Side-chain swaps in an antibody modelled against diphthine synthase

The target, diphthine synthase (DPH5) from Nitrososphaerota, possibly a single domain of it: MHFTESDAINVLTKCLDKPSDNSSKIKNISVQMIEKYVPMVRKALEDIRPLYNDSKEFQEVFENAELYINDAENFLKQGKDETAVLSIGYADGLVDALRIAKGIDPKM

The starting antibody Fv: VH: QVQLQQPGAELVKPGASVKLSCKASGYTLIRHQLNWVKQRPGQGLEWIGNIRVPLGLINYNEKFKRKATLTVDTSSSTAYMQLSSLTSDDSAVYYCVRIHPSYTGEDYWGQGTLVTVSA VL: DIVMTQAAPSVSVTPGESVSISCRSSKSLVTLGSVTYLYWFLQRPGQSPQLLIYRVSDRFSGVPDRFSGSGSGTAFTLRISRVEAEDVGVYYCLQTNYYPSTFGAGTKLELK

Structure prediction before any mutation:
Amino acid sequence: MHFTESDAINVLTKCLDKPSDNSSKIKNISVQMIEKYVPMVRKALEDIRPLYNDSKEFQEVFENAELYINDAENFLKQGKDETAVLSIGYADGLVDALRIAKGIDPKM
Amino acid sequence: QVQLQQPGAELVKPGASVKLSCKASGYTLIRHQLNWVKQRPGQGLEWIGNIRVPLGLINYNEKFKRKATLTVDTSSSTAYMQLSSLTSDDSAVYYCVRIHPSYTGEDYWGQGTLVTVSA
Amino acid sequence: DIVMTQAAPSVSVTPGESVSISCRSSKSLVTLGSVTYLYWFLQRPGQSPQLLIYRVSDRFSGVPDRFSGSGSGTAFTLRISRVEAEDVGVYYCLQTNYYPSTFGAGTKLELK
Repeated sequence: MHFTESDAINVLTKCLDKPSDNSSKIKNISVQMIEKYVPMVRKALEDIRPLYNDSKEFQEVFENAELYINDAENFLKQGKDETAVLSIGYADGLVDALRIAKGIDPKM
Repeated sequence: QVQLQQPGAELVKPGASVKLSCKASGYTLIRHQLNWVKQRPGQGLEWIGNIRVPLGLINYNEKFKRKATLTVDTSSSTAYMQLSSLTSDDSAVYYCVRIHPSYTGEDYWGQGTLVTVSA
Repeated sequence: DIVMTQAAPSVSVTPGESVSISCRSSKSLVTLGSVTYLYWFLQRPGQSPQLLIYRVSDRFSGVPDRFSGSGSGTAFTLRISRVEAEDVGVYYCLQTNYYPSTFGAGTKLELK
């Protein structure tokens, strides 16, 4: 799973540069991104969790990632597409950090 | 250890505003969402809204978006809810709460602040 | 808004016996790849609510194992075995999968 930097930049650029023309396109992109990346980010989070079973200090990172994943879906339903993208991007960043800390290459 | 500390009571006049505080001890406020919940005497619980920290993202229940304003001061680990244009319908206990638990097993509901609106 | 329905406003149980409290959501709490954020709280008289169960079935630290949660989709259950006097109070379910987060109306547990 990878929510790429290019994906986030592309969505934000379209929202900021041409908001009236981009509202329908950004909505579709954000929905597609959330539907694609939510299960991928959650799977990656759960796949890495056993490597941290004895690391209580990292459990708040897992909790935070879970909450931001859920928030991304909720912000999308509120029509807050940019906030939804930021939330899933933050969660993906937390997962990537956990993977990097265990020597797992965050590919995309 | 996480604790959410709220003042016990506020007596306010109709039409005024009140700013309720919720002081978090420990390290969790800066990494988690903080929720506010209303409970009128003898009645159930209503979710008012939350604020996500550190991004500062706020979500309101539509019922309260013209009544409540949520803020956080991360330097003092204190969240605030301002209630405006108070009426007797606003008389209730207001809780701050971290709904999803951490692994540390600490208190996650504030003690609640009883707001009484009377002339 | 998701309506959380606790059909029984109260239940009475003989101490030592078991009881189940139900909670139904007006919409499935299962989304693409997401966790079901369904919680159970107990509010004893004169106290703030306390967490019992999160994520449908995960028991919060310090909660006795006679409390258990189950369910999926739209139907959820809190089971309390060997009910004790300290279990008296109002039980609320809460969902946070969808904004606004919504509570059930509560189910009051009374001893016979």

The site was a helical surface. It offered aromatic and aliphatic side chains, including Leu67, Tyr68, Phe75 and Tyr90, alongside many polar ones, including Arg42, Glu63, Glu66, Asn70, Asp71, Asn74 and Lys77. All structures and binding effects described here were predicted by computer, and none was measured.

Antibody residues carry H: for heavy or L: for light and are numbered sequentially along each chain; target residues have no prefix. Each mutant was compared with the parent, the best design up to that point.

The first mutant, L:Tyr99 to Arg in CDR-L3, ranked worse. The tyrosine had hydrogen-bonded to Asp71 and rested against Asn74, which its backbone also bonded. Arginine might seem a natural partner for an aspartate, but the mutant could not be placed reliably on the target. Perhaps a flexible, charged chain was a poor substitute for a flat ring with a precisely held hydroxyl.

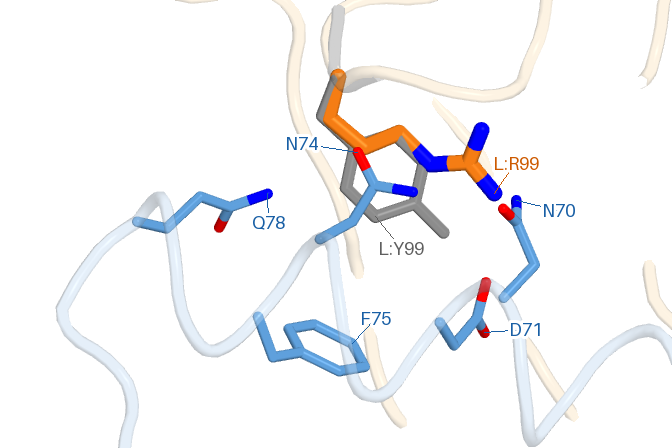
L:Tyr99 to Arg laid onto the parent's pose near Asp71 and Asn74, with the old side chain gray, the new one orange and target residues blue. In every panel, a dashed line is a polar contact in that particular model; the text counts only contacts that most of the models share.

With L:Gly33 to Ser in CDR-L1, predicted affinity rose. Glycine had grazed Pro39 and Arg42, and serine brushed just as lightly against Val38, Arg42 and Ile69. Such faint contacts hardly explained the gain, though serine may have steadied the loop by restricting its backbone. This mutant became the parent.

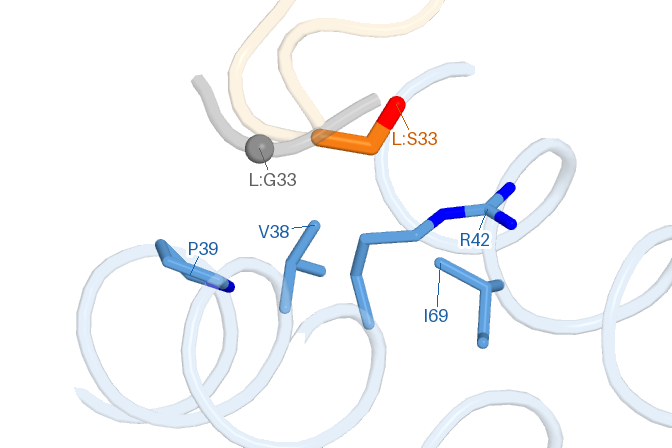
L:Gly33 to Ser, with Val38, Pro39, Arg42 and Ile69.

Swapping L:Tyr98 to Phe in CDR-L3 left the ranking about the same. Tyrosine had leaned on Lys77 and hydrogen-bonded to it; phenylalanine lost that bond but lay against both Lys77 and Asn74. The hydroxyl therefore seemed dispensable while the ring remained. The parent kept its tyrosine.

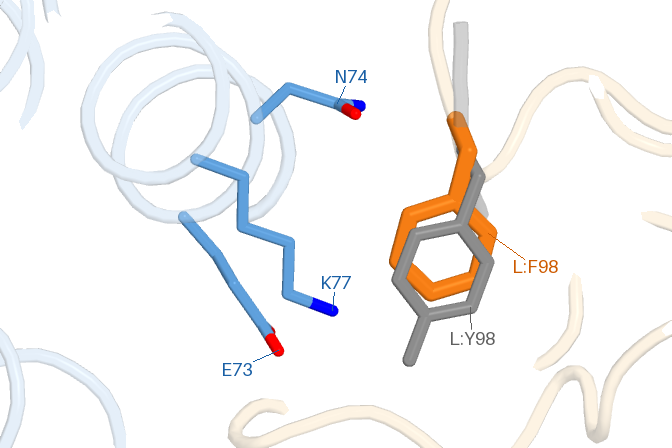
L:Tyr98 to Phe, with Glu73, Asn74 and Lys77.

H:Leu55 to Phe, in CDR-H2, made no clear difference to predicted affinity. Leucine had nestled against Tyr68 and Tyr90. The larger ring kept both and reached Leu86, but neighbouring H:Pro54 lost its contact with Tyr90. One hydrophobic contact may simply have replaced another, and the swap was not retained.

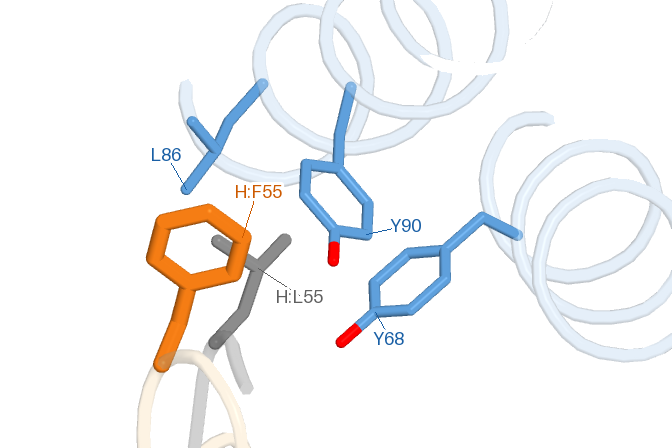
H:Leu55 to Phe, with Tyr68, Leu86 and Tyr90.

In the same loop, H:Val53 to Thr ranked level with the parent. Both residues hydrogen-bonded to Tyr68 through the backbone, a bond that a similarly shaped side chain would be expected to preserve. H:His100 gained contact with Leu67 without evident benefit, and valine stayed.

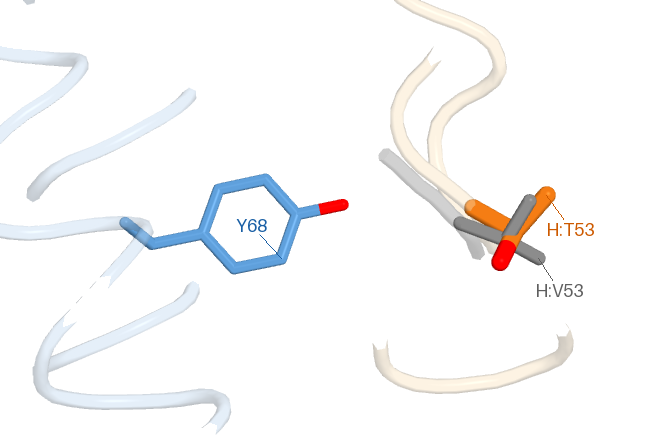
H:Val53 to Thr, with Tyr68.

Predicted affinity also held steady for H:Leu29 to Asn in CDR-H1. Neither residue made lasting contact with the target, which probably explained why a change from greasy to polar mattered so little. The parent was unchanged.

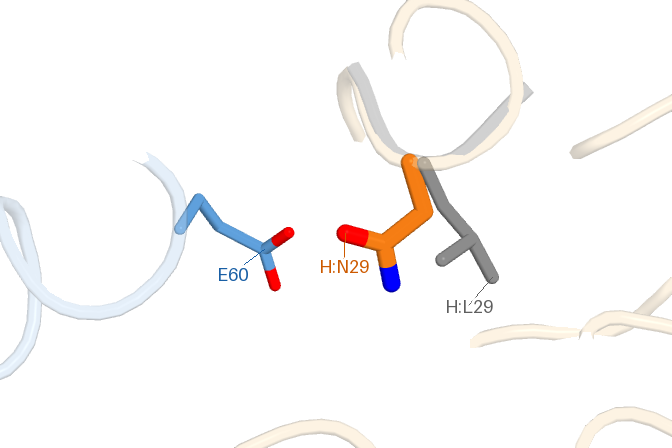
H:Leu29 to Asn, with Glu60.

The swap of H:Arg52 to Ile in CDR-H2 was predicted to destabilize the complex. Arginine had done double duty, lying along Leu67 and Tyr68 while forming a salt bridge with Asp71. With isoleucine, the binding arrangement became uncertain. A short, branched hydrocarbon presumably lacked both the reach and the charge that this spot called for, so arginine remained.

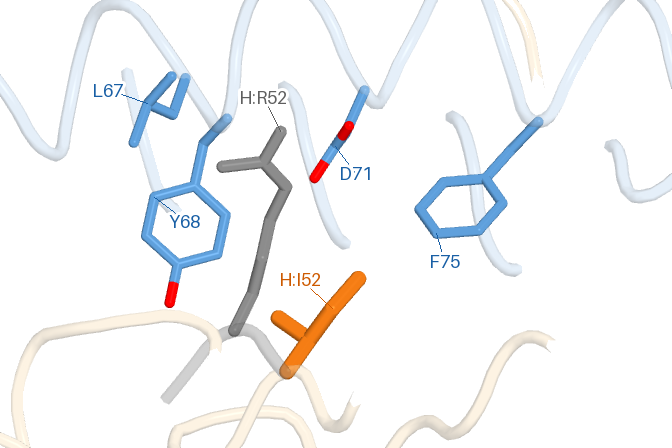
H:Arg52 to Ile, with Leu67, Tyr68, Asp71 and Phe75.

Back in CDR-L3, L:Tyr99 to Pro ranked lower and was discarded. In this parent, tyrosine touched Asp71, Asn74, Phe75 and Gln78 and still made its hydrogen bonds. The proline mutant had no dependable modelled position. Proline constrains the backbone, but since arginine had also ranked worse here, loss of the tyrosine side chain was the simpler explanation.

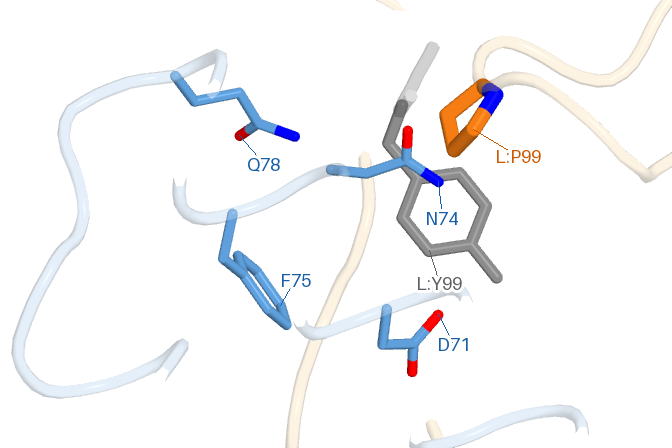
L:Tyr99 to Pro, with Asp71, Asn74, Phe75 and Gln78.

For L:Tyr37 to Lys in CDR-L1, predicted affinity fell. Tyrosine had sat against Asn70 and hydrogen-bonded to both Arg42 and Glu66, as a hydroxyl can by accepting and donating. How the mutant would sit was unclear. Lysine can only donate, and its charge might have suited Glu66 while repelling Arg42. Tyrosine was kept.

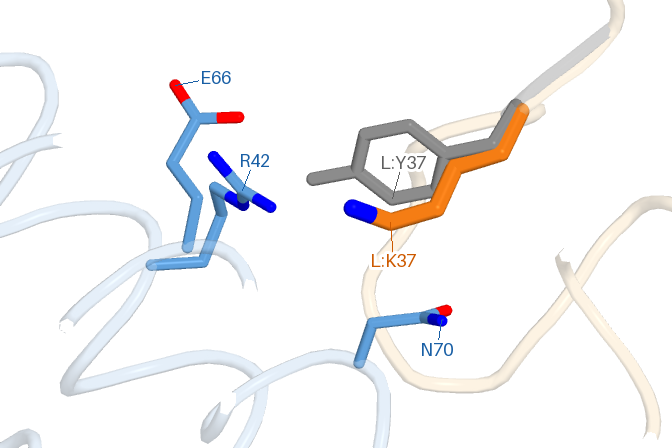
L:Tyr37 to Lys laid onto the parent's pose, with Arg42, Glu66 and Asn70.

H:Leu55 to Pro ranked far worse. Where leucine had covered Tyr68 and Tyr90, the proline mutant yielded no trustworthy arrangement at all. Since phenylalanine had been tolerated, the position probably needed a sizeable hydrophobic side chain, and a second proline directly after H:Pro54 may also have distorted CDR-H2. The swap was dropped.

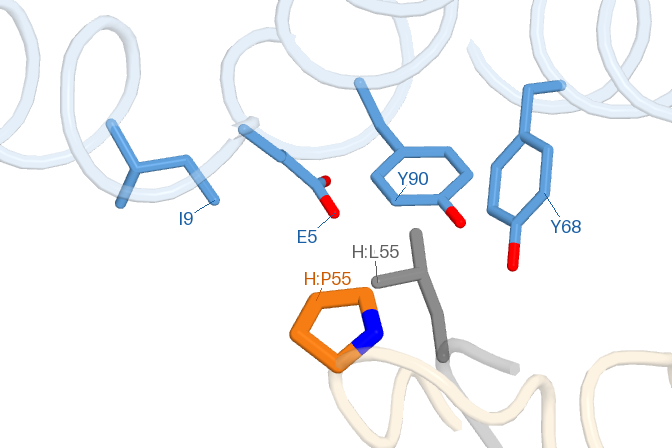
H:Leu55 to Pro, with Glu5, Ile9, Tyr68 and Tyr90.

In CDR-H3, H:Pro101 to Ile was predicted to stabilize the complex. Proline had made no consistent contact, whereas isoleucine settled against Glu66 and Leu67, and H:Thr104 now met Gln59. The branched side chain plausibly covered exposed nonpolar surface, although freeing the backbone could have helped too. This mutant became the parent.

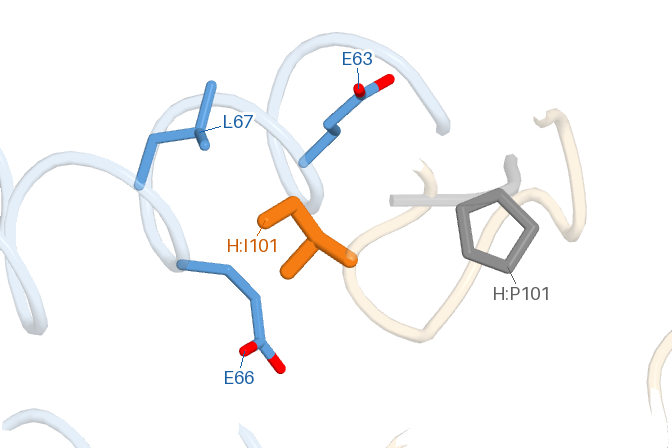
H:Pro101 to Ile, with the old binder laid onto the new pose beside Glu63, Glu66 and Leu67.

The mutant L:Asn97 to Ser, in CDR-L3, ranked higher. In the parent, asparagine only skimmed Asn70 and Asn74; serine hydrogen-bonded to both through its backbone, suggesting that a smaller side chain let the loop seat better. L:Tyr98 gained a hydrogen bond to Glu73, and L:Tyr37 pressed against Glu66. In exchange, L:Arg55 came near the like-charged Arg42, H:Thr104 left Gln59, and L:Tyr99 left Phe75. The serine was carried forward into a new parent.

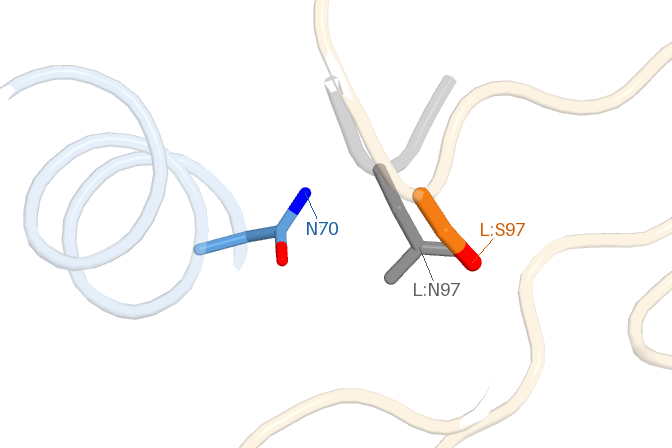
L:Asn97 to Ser, with Asn70.

H:Ser102 to Thr in CDR-H3 left predicted affinity essentially unchanged. Serine had just reached Glu63, and threonine made similarly glancing contact with Arg49, Glu63 and Glu66, while L:Val35 came to rest on Arg42. An extra methyl group apparently offered little at so loose a contact, and it was not kept.

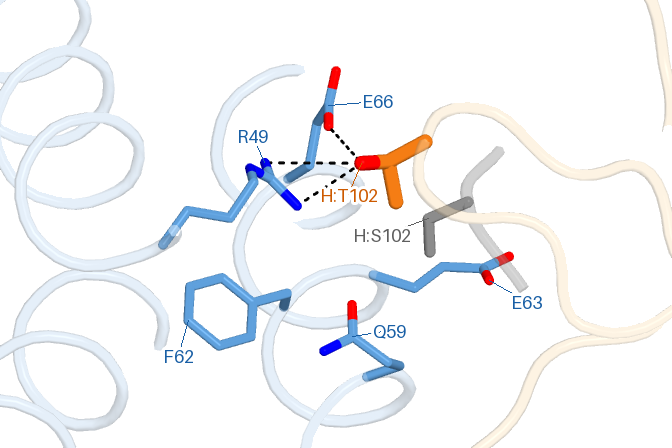
H:Ser102 to Thr, with Arg49, Gln59, Phe62, Glu63 and Glu66.

With L:Tyr98 to Lys, predicted affinity fell sharply. Tyrosine had lain against Glu73 and Lys77, hydrogen-bonding to the former; lysine instead put a positive charge beside Lys77. The salt bridge from H:Arg98 to Glu63 and the backbone bond from L:Ser97 to Asn70 also vanished, though L:Val35 gained contact with Arg42. Given the earlier tolerance of phenylalanine, the likely causes were loss of the ring and charge repulsion. The parent stood.

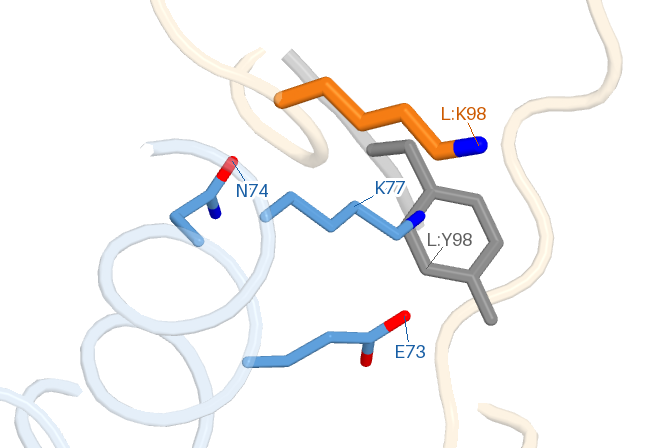
L:Tyr98 to Lys, with Glu73, Asn74 and Lys77.

L:Arg55 to Ile, in CDR-L2, ranked neither higher nor lower. Arginine had formed a salt bridge with Glu66 but sat close to Arg42 and Arg49, whereas isoleucine made no persistent contact. Attraction and repulsion may have roughly cancelled, so that removing both changed little. The swap was not adopted.

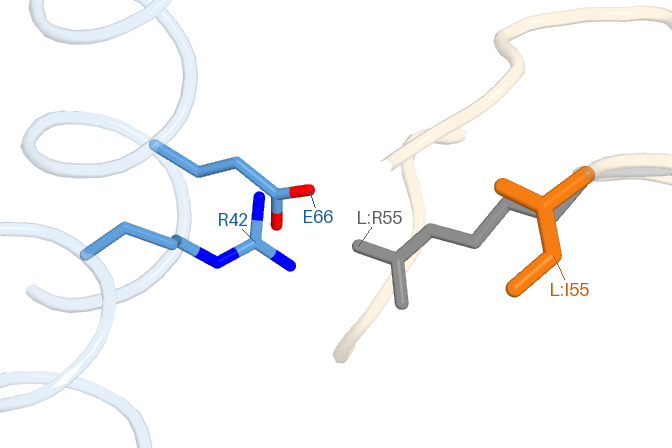
L:Arg55 to Ile, with Arg42 and Glu66.

The best design overall combined L:Gly33 to Ser, H:Pro101 to Ile and L:Asn97 to Ser. It ranked far better than the start, and its interface was modelled with confidence.

Its sequence: VH: QVQLQQPGAELVKPGASVKLSCKASGYTLIRHQLNWVKQRPGQGLEWIGNIRVPLGLINYNEKFKRKATLTVDTSSSTAYMQLSSLTSDDSAVYYCVRIHISYTGEDYWGQGTLVTVSA VL: DIVMTQAAPSVSVTPGESVSISCRSSKSLVTLSSVTYLYWFLQRPGQSPQLLIYRVSDRFSGVPDRFSGSGSGTAFTLRISRVEAEDVGVYYCLQTSYYPSTFGAGTKLELK

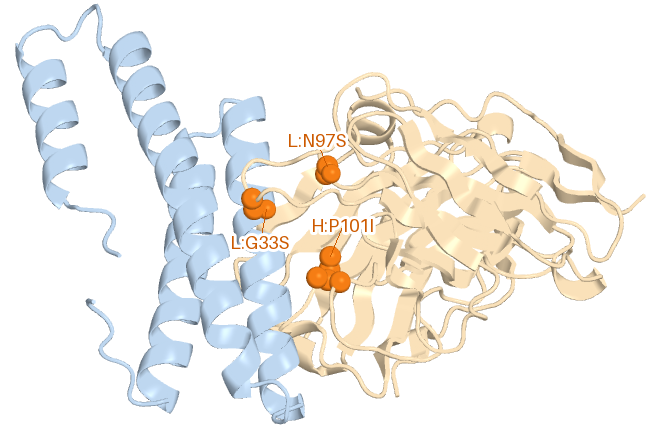
The whole final complex, with the target pale blue, the binder pale orange and side chains differing from the start as orange spheres.

So what did this target want? On the heavy chain, the predictions favored a long, positive side chain at H:52 to span Leu67 and Tyr68 and pair with Asp71, leucine or phenylalanine at H:55 against Tyr68 and Tyr90, and hydrophobic isoleucine at H:101 against Leu67. On the light chain, they favored tyrosine at L:37 between Arg42 and Glu66, tyrosine at L:99 against Asp71 and Asn74, and an aromatic ring at L:98 beside Lys77. Small serines were preferred at L:33 and L:97, the latter with its backbone bonded to Asn70 and Asn74.

H:29, H:53, H:102 and L:55 were indifferent to the single swap tried at each. The predictions argued against proline at H:55 or L:99, against trading H:Arg52 for a short hydrophobic residue, and against replacing the tyrosines at L:37, L:98 or L:99 with positive side chains, even with an acidic target residue nearby.